# A minibinder for an actinomycete sigma factor domain

The target is an RNA polymerase sigma factor 70 region 4 type 2 domain-containing protein from Actinomycetota.

Target sequence: MNDALDHEEGIVNVSDKRALVPGYEEWLERLSATYEAVTYCCFHRLKDRAPAERVSAEVVAEMLARPKVFQYFGLPFSGQIGRLTEPRISRARQGEVGSGASWQQLRAALLEVPREEQRAFVLTCIEGCSDAEIAAALGCDEETARRRRESMTELLQGLSRSVLSPEEREHAGG

Starting binder sequence: MKDEEFIKVLKDPSVSPKELKKYVEEQLKSIDYKKYNDPALILFIFIEFLKQLKELYPDNPVLQEHIDIIFKALQ

Here is the predicted structure of the unmutated complex.
């Protein structure tokens, strides 16, 4: 399990990769690449980095609120990104720019998700497993599997809200 | 191919839909796969590039038509 501690190398590099569940790490890389691609495109449409980064963070946050979107690939996935991005470019051109959490804050929070929640997320949202299948994979009963799935859902929705609607915490909004 | 060369292709009225398909395939291959490592993101970037070109050249009907042909082919 500890492939980073090979006795022949003499250099120990316990990488942050060992701290993340592999499927979760791959997902986070995909999410990060999505943020970068959206930022790039928005910058060329808006000619201003700050609004472009804001739009991109918000697009990614919308995807976190509905994480089963990451089961899509190819043109369907690119279409989902485009559908979320276009309205936010239009709002930004009108000067409607949000002020919630940044991508960097969102990414930092995702890196701190406990390993058990990471595993539940991968099984549920990426692999599409039922609570029975999650229970079997994690060695727990179905009620425990359901609680872990619900906990991760709540965490992702909270992170999404922190990016999308920071002022709503202080004001009723919507 | 370079973005400037592709834009010239889009503006060229002599380019047939068959030729356009070949140029599109070449342009998609030129996008940096290592940076994004995801065909869906490459498609997203390409589609957004075409949208940007439609905004930059609103008065070029050949370019508009070529891009519309590409959009239909991607559907």

All structures and binding effects described here are computed, not measured.

## Round 1: glutamine at 41, lysine at 43, phenylalanine at 74

With glutamine in place of Leu41, lysine in place of Leu43 and phenylalanine in place of Leu74, the binder is predicted to bind far more weakly and cannot be placed reliably. In the starting design, our template, Leu41 and Leu43 project from the third helix, the former onto target Ala33 and Thr34, the latter onto target Leu75 and Ser78. Binder Leu74 has no lasting contact. Burying polar groups probably costs most, though the replacements are not separated.

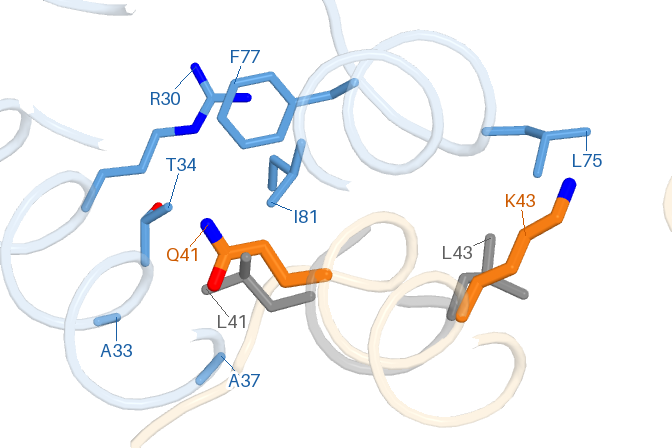
Glutamine in place of Leu41 and lysine in place of Leu43, overlaid on the template pose near target Ala33, Thr34 and Leu75, with old side chains gray, new ones orange and target residues blue. These views use one predicted model apiece and draw its polar contacts as dashes; the text follows the consensus of the predictions, so the two can differ.

## Round 2: asparagine at 48

Asparagine in place of Glu48 leaves predicted binding essentially unchanged. The glutamate, also on the third helix, rests against target Cys41 and forms a salt bridge with target Arg45, but lies near the like-charged target Glu86. Asparagine hydrogen-bonds to that arginine and the cysteine's backbone. Losing both attraction and repulsion may be an even trade. The template stays.

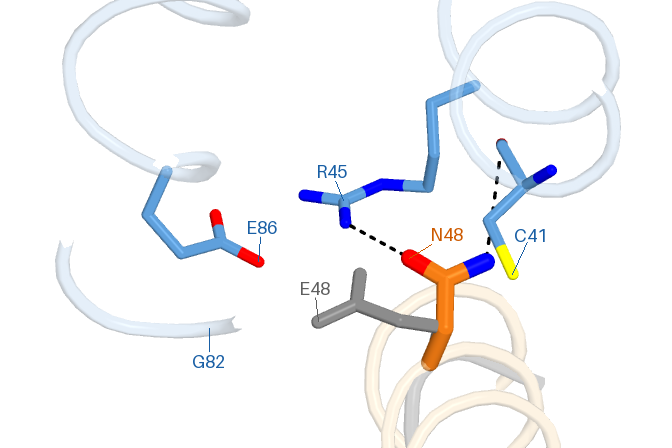
Asparagine in place of Glu48, with target Cys41, Arg45 and Glu86.

## Round 3: tryptophan at 36, leucine at 44, isoleucine at 74

Tryptophan in place of Tyr36, leucine in place of Phe44 and isoleucine in place of Leu74 are together predicted to be severely damaging. No dependable complex emerges. The template's Tyr36 reaches from a loop to target Glu36 and Ala37, while its Phe44 sits among target Ala37, Val38, Cys41, Ser78, Ile81 and Gly82. Leucine may underfill that pocket, although the other replacements could contribute.

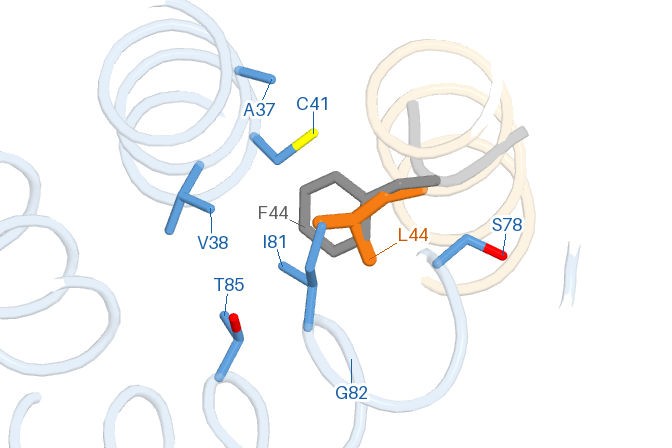
Leucine in place of Phe44, overlaid on the template pose among target Val38, Cys41, Ile81 and Gly82.

## Round 4: phenylalanine at 43, valine at 48, phenylalanine at 51

Phenylalanine in place of Leu43, valine in place of Glu48 and phenylalanine in place of Lys51 are predicted to impair binding greatly. The binding mode becomes uncertain. Together they remove the salt bridges from binder Glu48 to target Arg45 and from binder Lys51 to target Glu86, and add bulk beside target Leu75. Those charged target residues plausibly need polar partners.

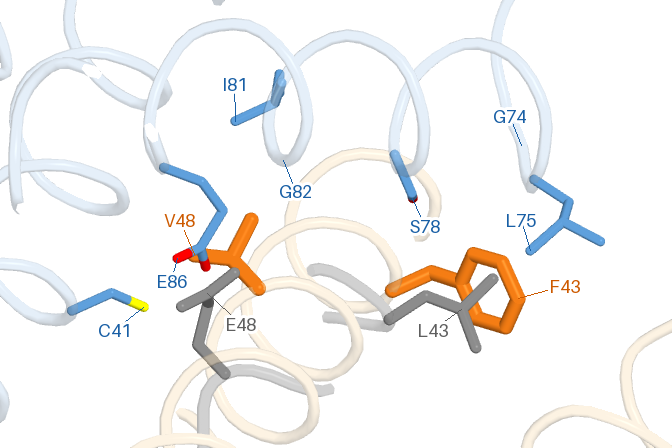
Valine in place of Glu48 and phenylalanine in place of Leu43, with target Cys41, Leu75, Ser78 and Glu86.

## Round 5: isoleucine at 41

Isoleucine in place of Leu41 is predicted to be deleterious. It touches target Ala33 and Thr34 just as leucine does, and binder Ala40 even gains a backbone hydrogen bond to target Ser78, so the contacts do not explain the loss. Branching close to the backbone may suit this helical position less well. Leucine is kept.

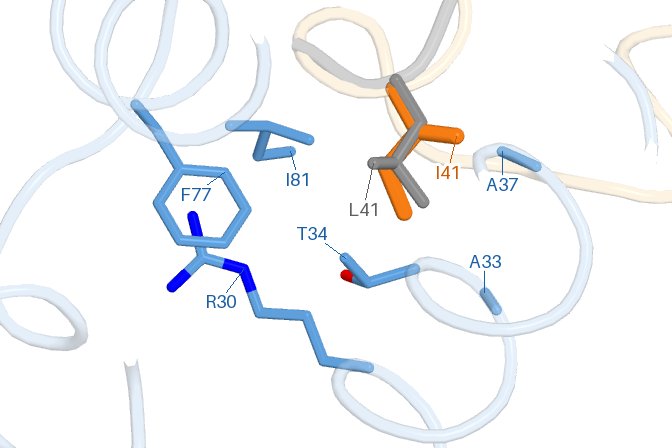
Isoleucine in place of Leu41, with target Ala33, Thr34 and Ala37.

## Round 6: lysine at 33, tryptophan at 36, asparagine at 56

Lysine in place of Tyr33, tryptophan in place of Tyr36 and asparagine in place of Leu56 are predicted to improve binding greatly. Binder positions 33 and 56 stay off the target before and after. Tryptophan keeps the tyrosine's contacts with target Glu36 and Ala37 and also reaches target Tyr40. Its broader ring is an appealing explanation, but is not tested alone. Its presence here does suggest that round 3 suffered from its other replacements. This design becomes the template.

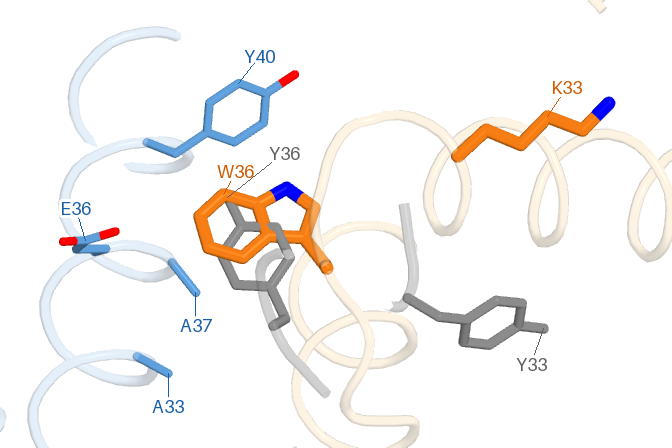
Tryptophan in place of Tyr36 and lysine in place of Tyr33, with target Glu36, Ala37 and Tyr40.

## Round 7: asparagine at 41

Predicted binding is sharply reduced by asparagine in place of Leu41, and the binder has no well-defined position. The template's leucine covers target Ala33, Thr34 and Ala37, a largely nonpolar patch with little to satisfy a buried amide. Given the isoleucine result, both hydrophobicity and shape seem to matter, and leucine stays.

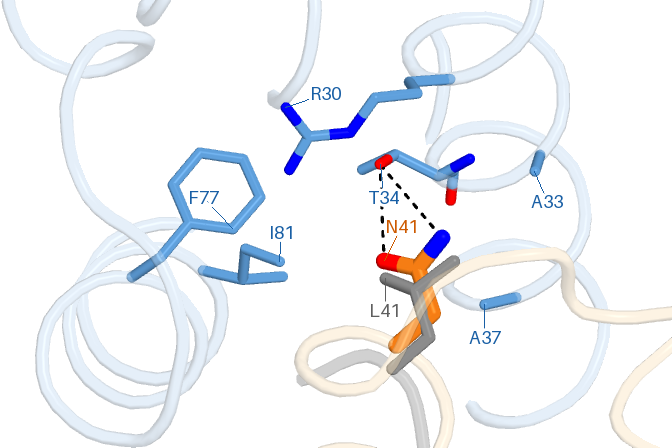
Asparagine in place of Leu41, with target Ala33, Thr34 and Ala37.

## Round 8: tryptophan at 44

Tryptophan in place of Phe44 is predicted to be highly damaging, with no trustworthy docking. Phenylalanine nestles between target helices, with Ala37, Val38 and Cys41 on one side and Ser78, Ile81, Gly82 and Thr85 on the other. The larger ring probably does not fit. The template keeps phenylalanine.

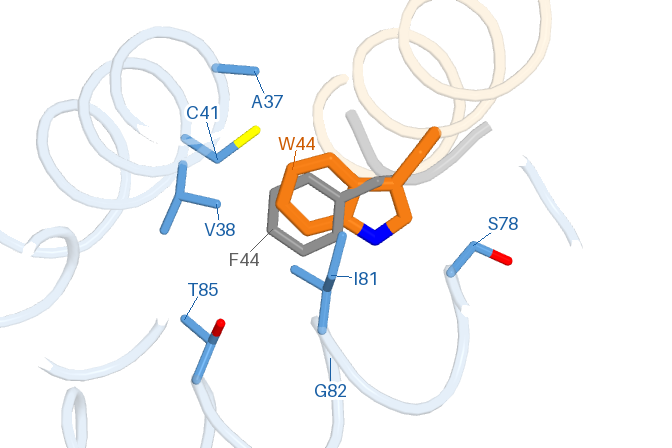
Tryptophan in place of Phe44, among target Val38, Cys41, Ile81, Gly82 and Thr85.

## Round 9: aspartate at 48

With aspartate in place of Glu48, the binder is predicted to bind more tightly. The contact with target Cys41 and the salt bridge to target Arg45 persist, and the shorter side chain now also lies snugly against that arginine. Target Glu86 remains close, so the gain more likely reflects fit or reduced flexibility than relief of repulsion. Aspartate enters the template.

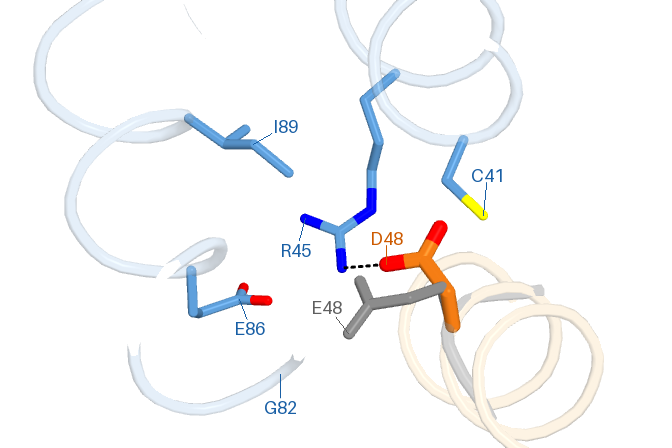
Aspartate in place of Glu48, with target Cys41, Arg45 and Glu86.

## Round 10: alanine at 38

Alanine in place of Asp38 is predicted to be strongly deleterious. This loop aspartate forms a salt bridge with target Arg30 in the starting design, but only grazes it in the present template. Alanine makes no lasting contact, and binder Phe44 loses touch with target Thr85. Such modest changes hardly explain the size of the loss; perhaps aspartate also stabilizes the start of the third helix. It is retained.

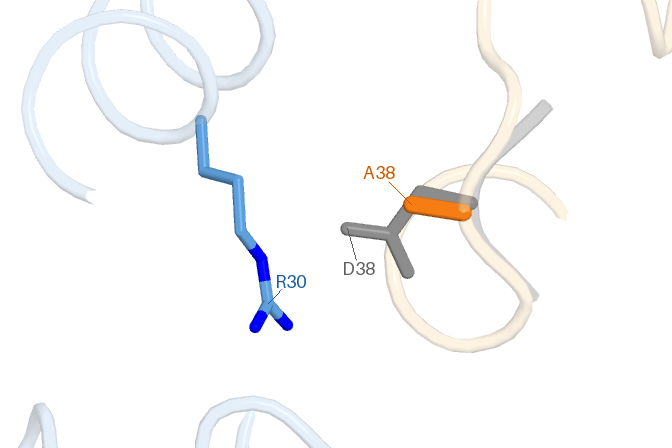
Alanine in place of Asp38, with target Arg30.

## Round 11: threonine at 41, tryptophan at 44, serine at 55

Predicted binding is greatly reduced with threonine in place of Leu41, tryptophan in place of Phe44 and serine in place of Glu55. The complex is again poorly defined. Tryptophan at 44 was highly damaging alone, so little can be concluded about the others. Still, threonine offers less nonpolar surface than leucine, and serine cannot reproduce the glutamate's salt bridges to target Arg45 and Arg93.

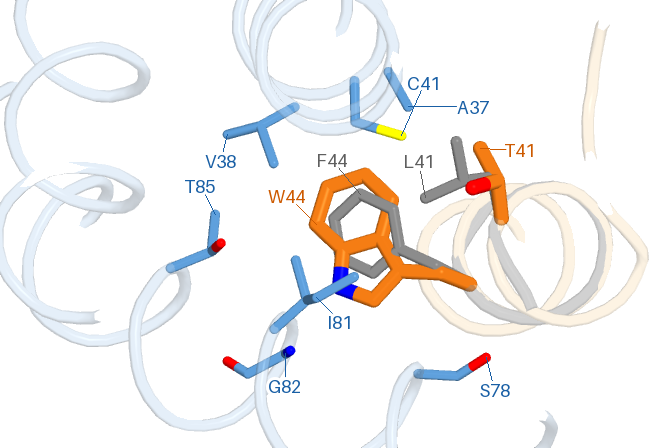
Tryptophan in place of Phe44 and threonine in place of Leu41, overlaid on the template pose near target Ala37, Val38, Cys41 and Ile81.

## Round 12: asparagine at 66

Asparagine in place of His66 is predicted to be neutral. Neither side chain engages the target from this position on the binder's fourth helix, which fits the outcome. The template is unchanged.

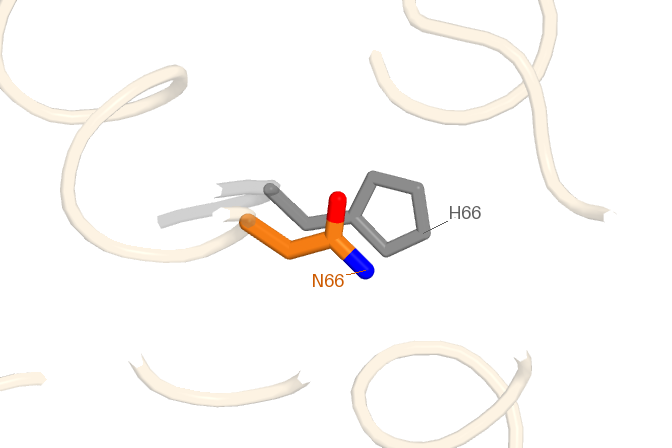
Asparagine in place of His66, with no target residue near enough to draw.

## Round 13: lysine at 37, asparagine at 48, asparagine at 66

Lysine in place of Asn37, asparagine in place of Asp48 and asparagine in place of His66 are jointly predicted to be beneficial. Binder positions 37 and 66 have no steady contact before or after. Asn48 exchanges the salt bridge for hydrogen bonds to target Arg45 and the backbone of target Cys41, removing a negative charge near target Glu86. Nearby, binder Lys51 settles against that glutamate, and binder Gln52 regains a hydrogen bond to the backbone of target His44.

Both asparagines were neutral alone in earlier templates, so the gain may come from Lys37 or from the combination. All are carried into the template.

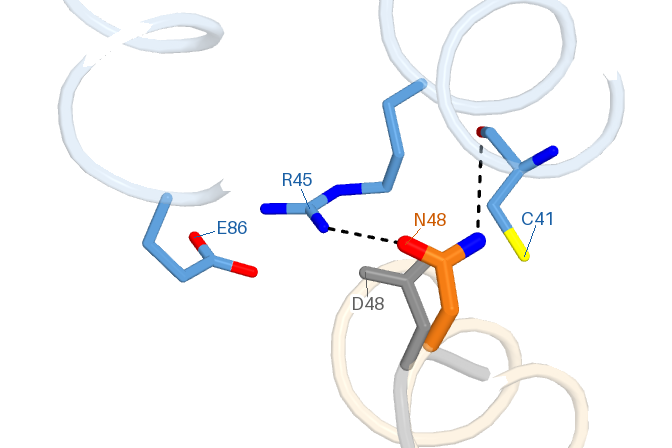
Asparagine in place of Asp48, with target Cys41, Arg45 and Glu86.

## Round 14: methionine at 43, asparagine at 45, phenylalanine at 55

The binder is predicted to bind much more weakly with methionine in place of Leu43, asparagine in place of Ile45 and phenylalanine in place of Glu55. No convincing arrangement is found. The template's Leu43 meets target Leu75, its Ile45 lies against target Tyr40 and Cys41, and its Glu55 pairs with target Arg45 and Arg93. Making a nonpolar contact polar and removing the arginines' partner could each be costly.

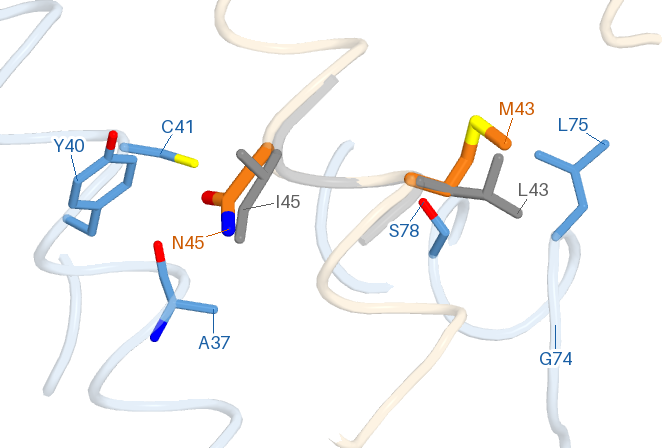
Asparagine in place of Ile45 and methionine in place of Leu43, overlaid on the template pose near target Tyr40, Cys41 and Leu75.

## Round 15: arginine at 40, arginine at 41, leucine at 48

Arginine in place of Ala40, arginine in place of Leu41 and leucine in place of Asn48 are predicted to impair binding severely, leaving the binder's placement unresolved. Binder Ala40 fits against target Gly74 and Phe77, probably with little room for arginine. The second arginine brings charge to the patch around target Ala33, and leucine cannot make asparagine's hydrogen bonds. Their separate effects are unknown.

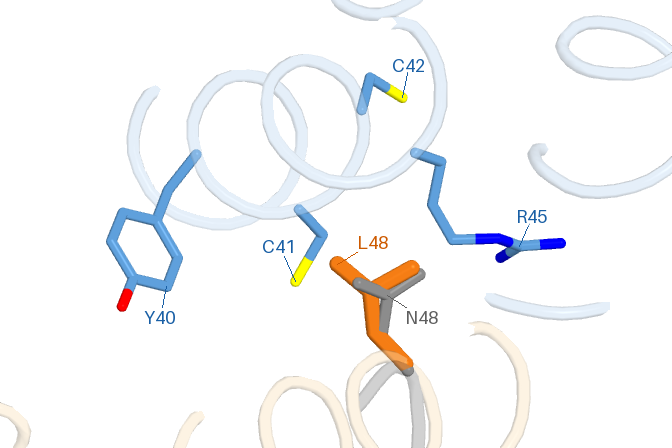
Leucine in place of Asn48, overlaid on the template pose near target Cys41 and Arg45.

## The resulting design

The best design is the template from round 13, which adds Lys33, Trp36, Lys37, Asn48, Asn56 and Asn66 to the starting binder. It is predicted to bind far more tightly than the start, through a confidently modelled interface.

Final binder sequence: MKDEEFIKVLKDPSVSPKELKKYVEEQLKSIDKKKWKDPALILFIFINFLKQLKENYPDNPVLQENIDIIFKALQ

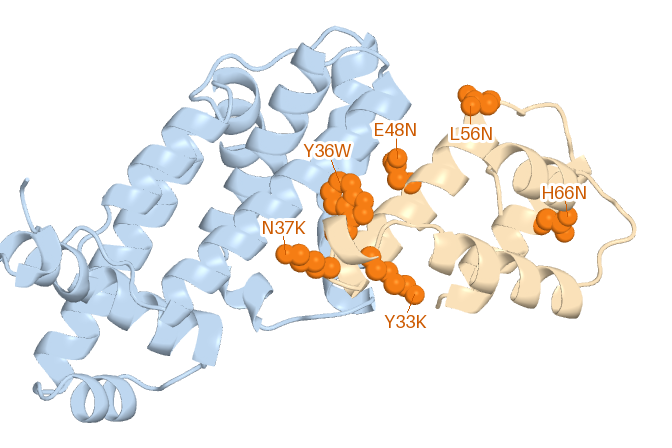
The final complex, with the target pale blue, the binder pale orange and side chains that differ from the start as orange spheres.

## What the predictions favor against this target

The predictions favor a helix with a closely fitted nonpolar center. Binder position 44 suits phenylalanine, between target Val38, Cys41, Ile81 and Gly82, and position 41 suits leucine, over target Ala33, Thr34 and Ala37. Binder Ala40, Leu43 and Ile45 complete this face, though they were only varied in combinations. In the preceding loop, the favored designs have Trp36 reaching target Tyr40, and keep Asp38 near target Arg30.

Farther along the helix, the favored side chains are polar: aspartate or asparagine at 48 beside target Arg45, lysine at 51 for target Glu86, glutamine at 52 for the backbone of target His44, and glutamate at 55 for target Arg45 and Arg93. The last three rest mainly on their modelled contacts.

The predictions argue against extra bulk at 44, polar or beta-branched residues at 41, and alanine at 38. Less directly, they also disfavor nonpolar residues facing the target's charged patch.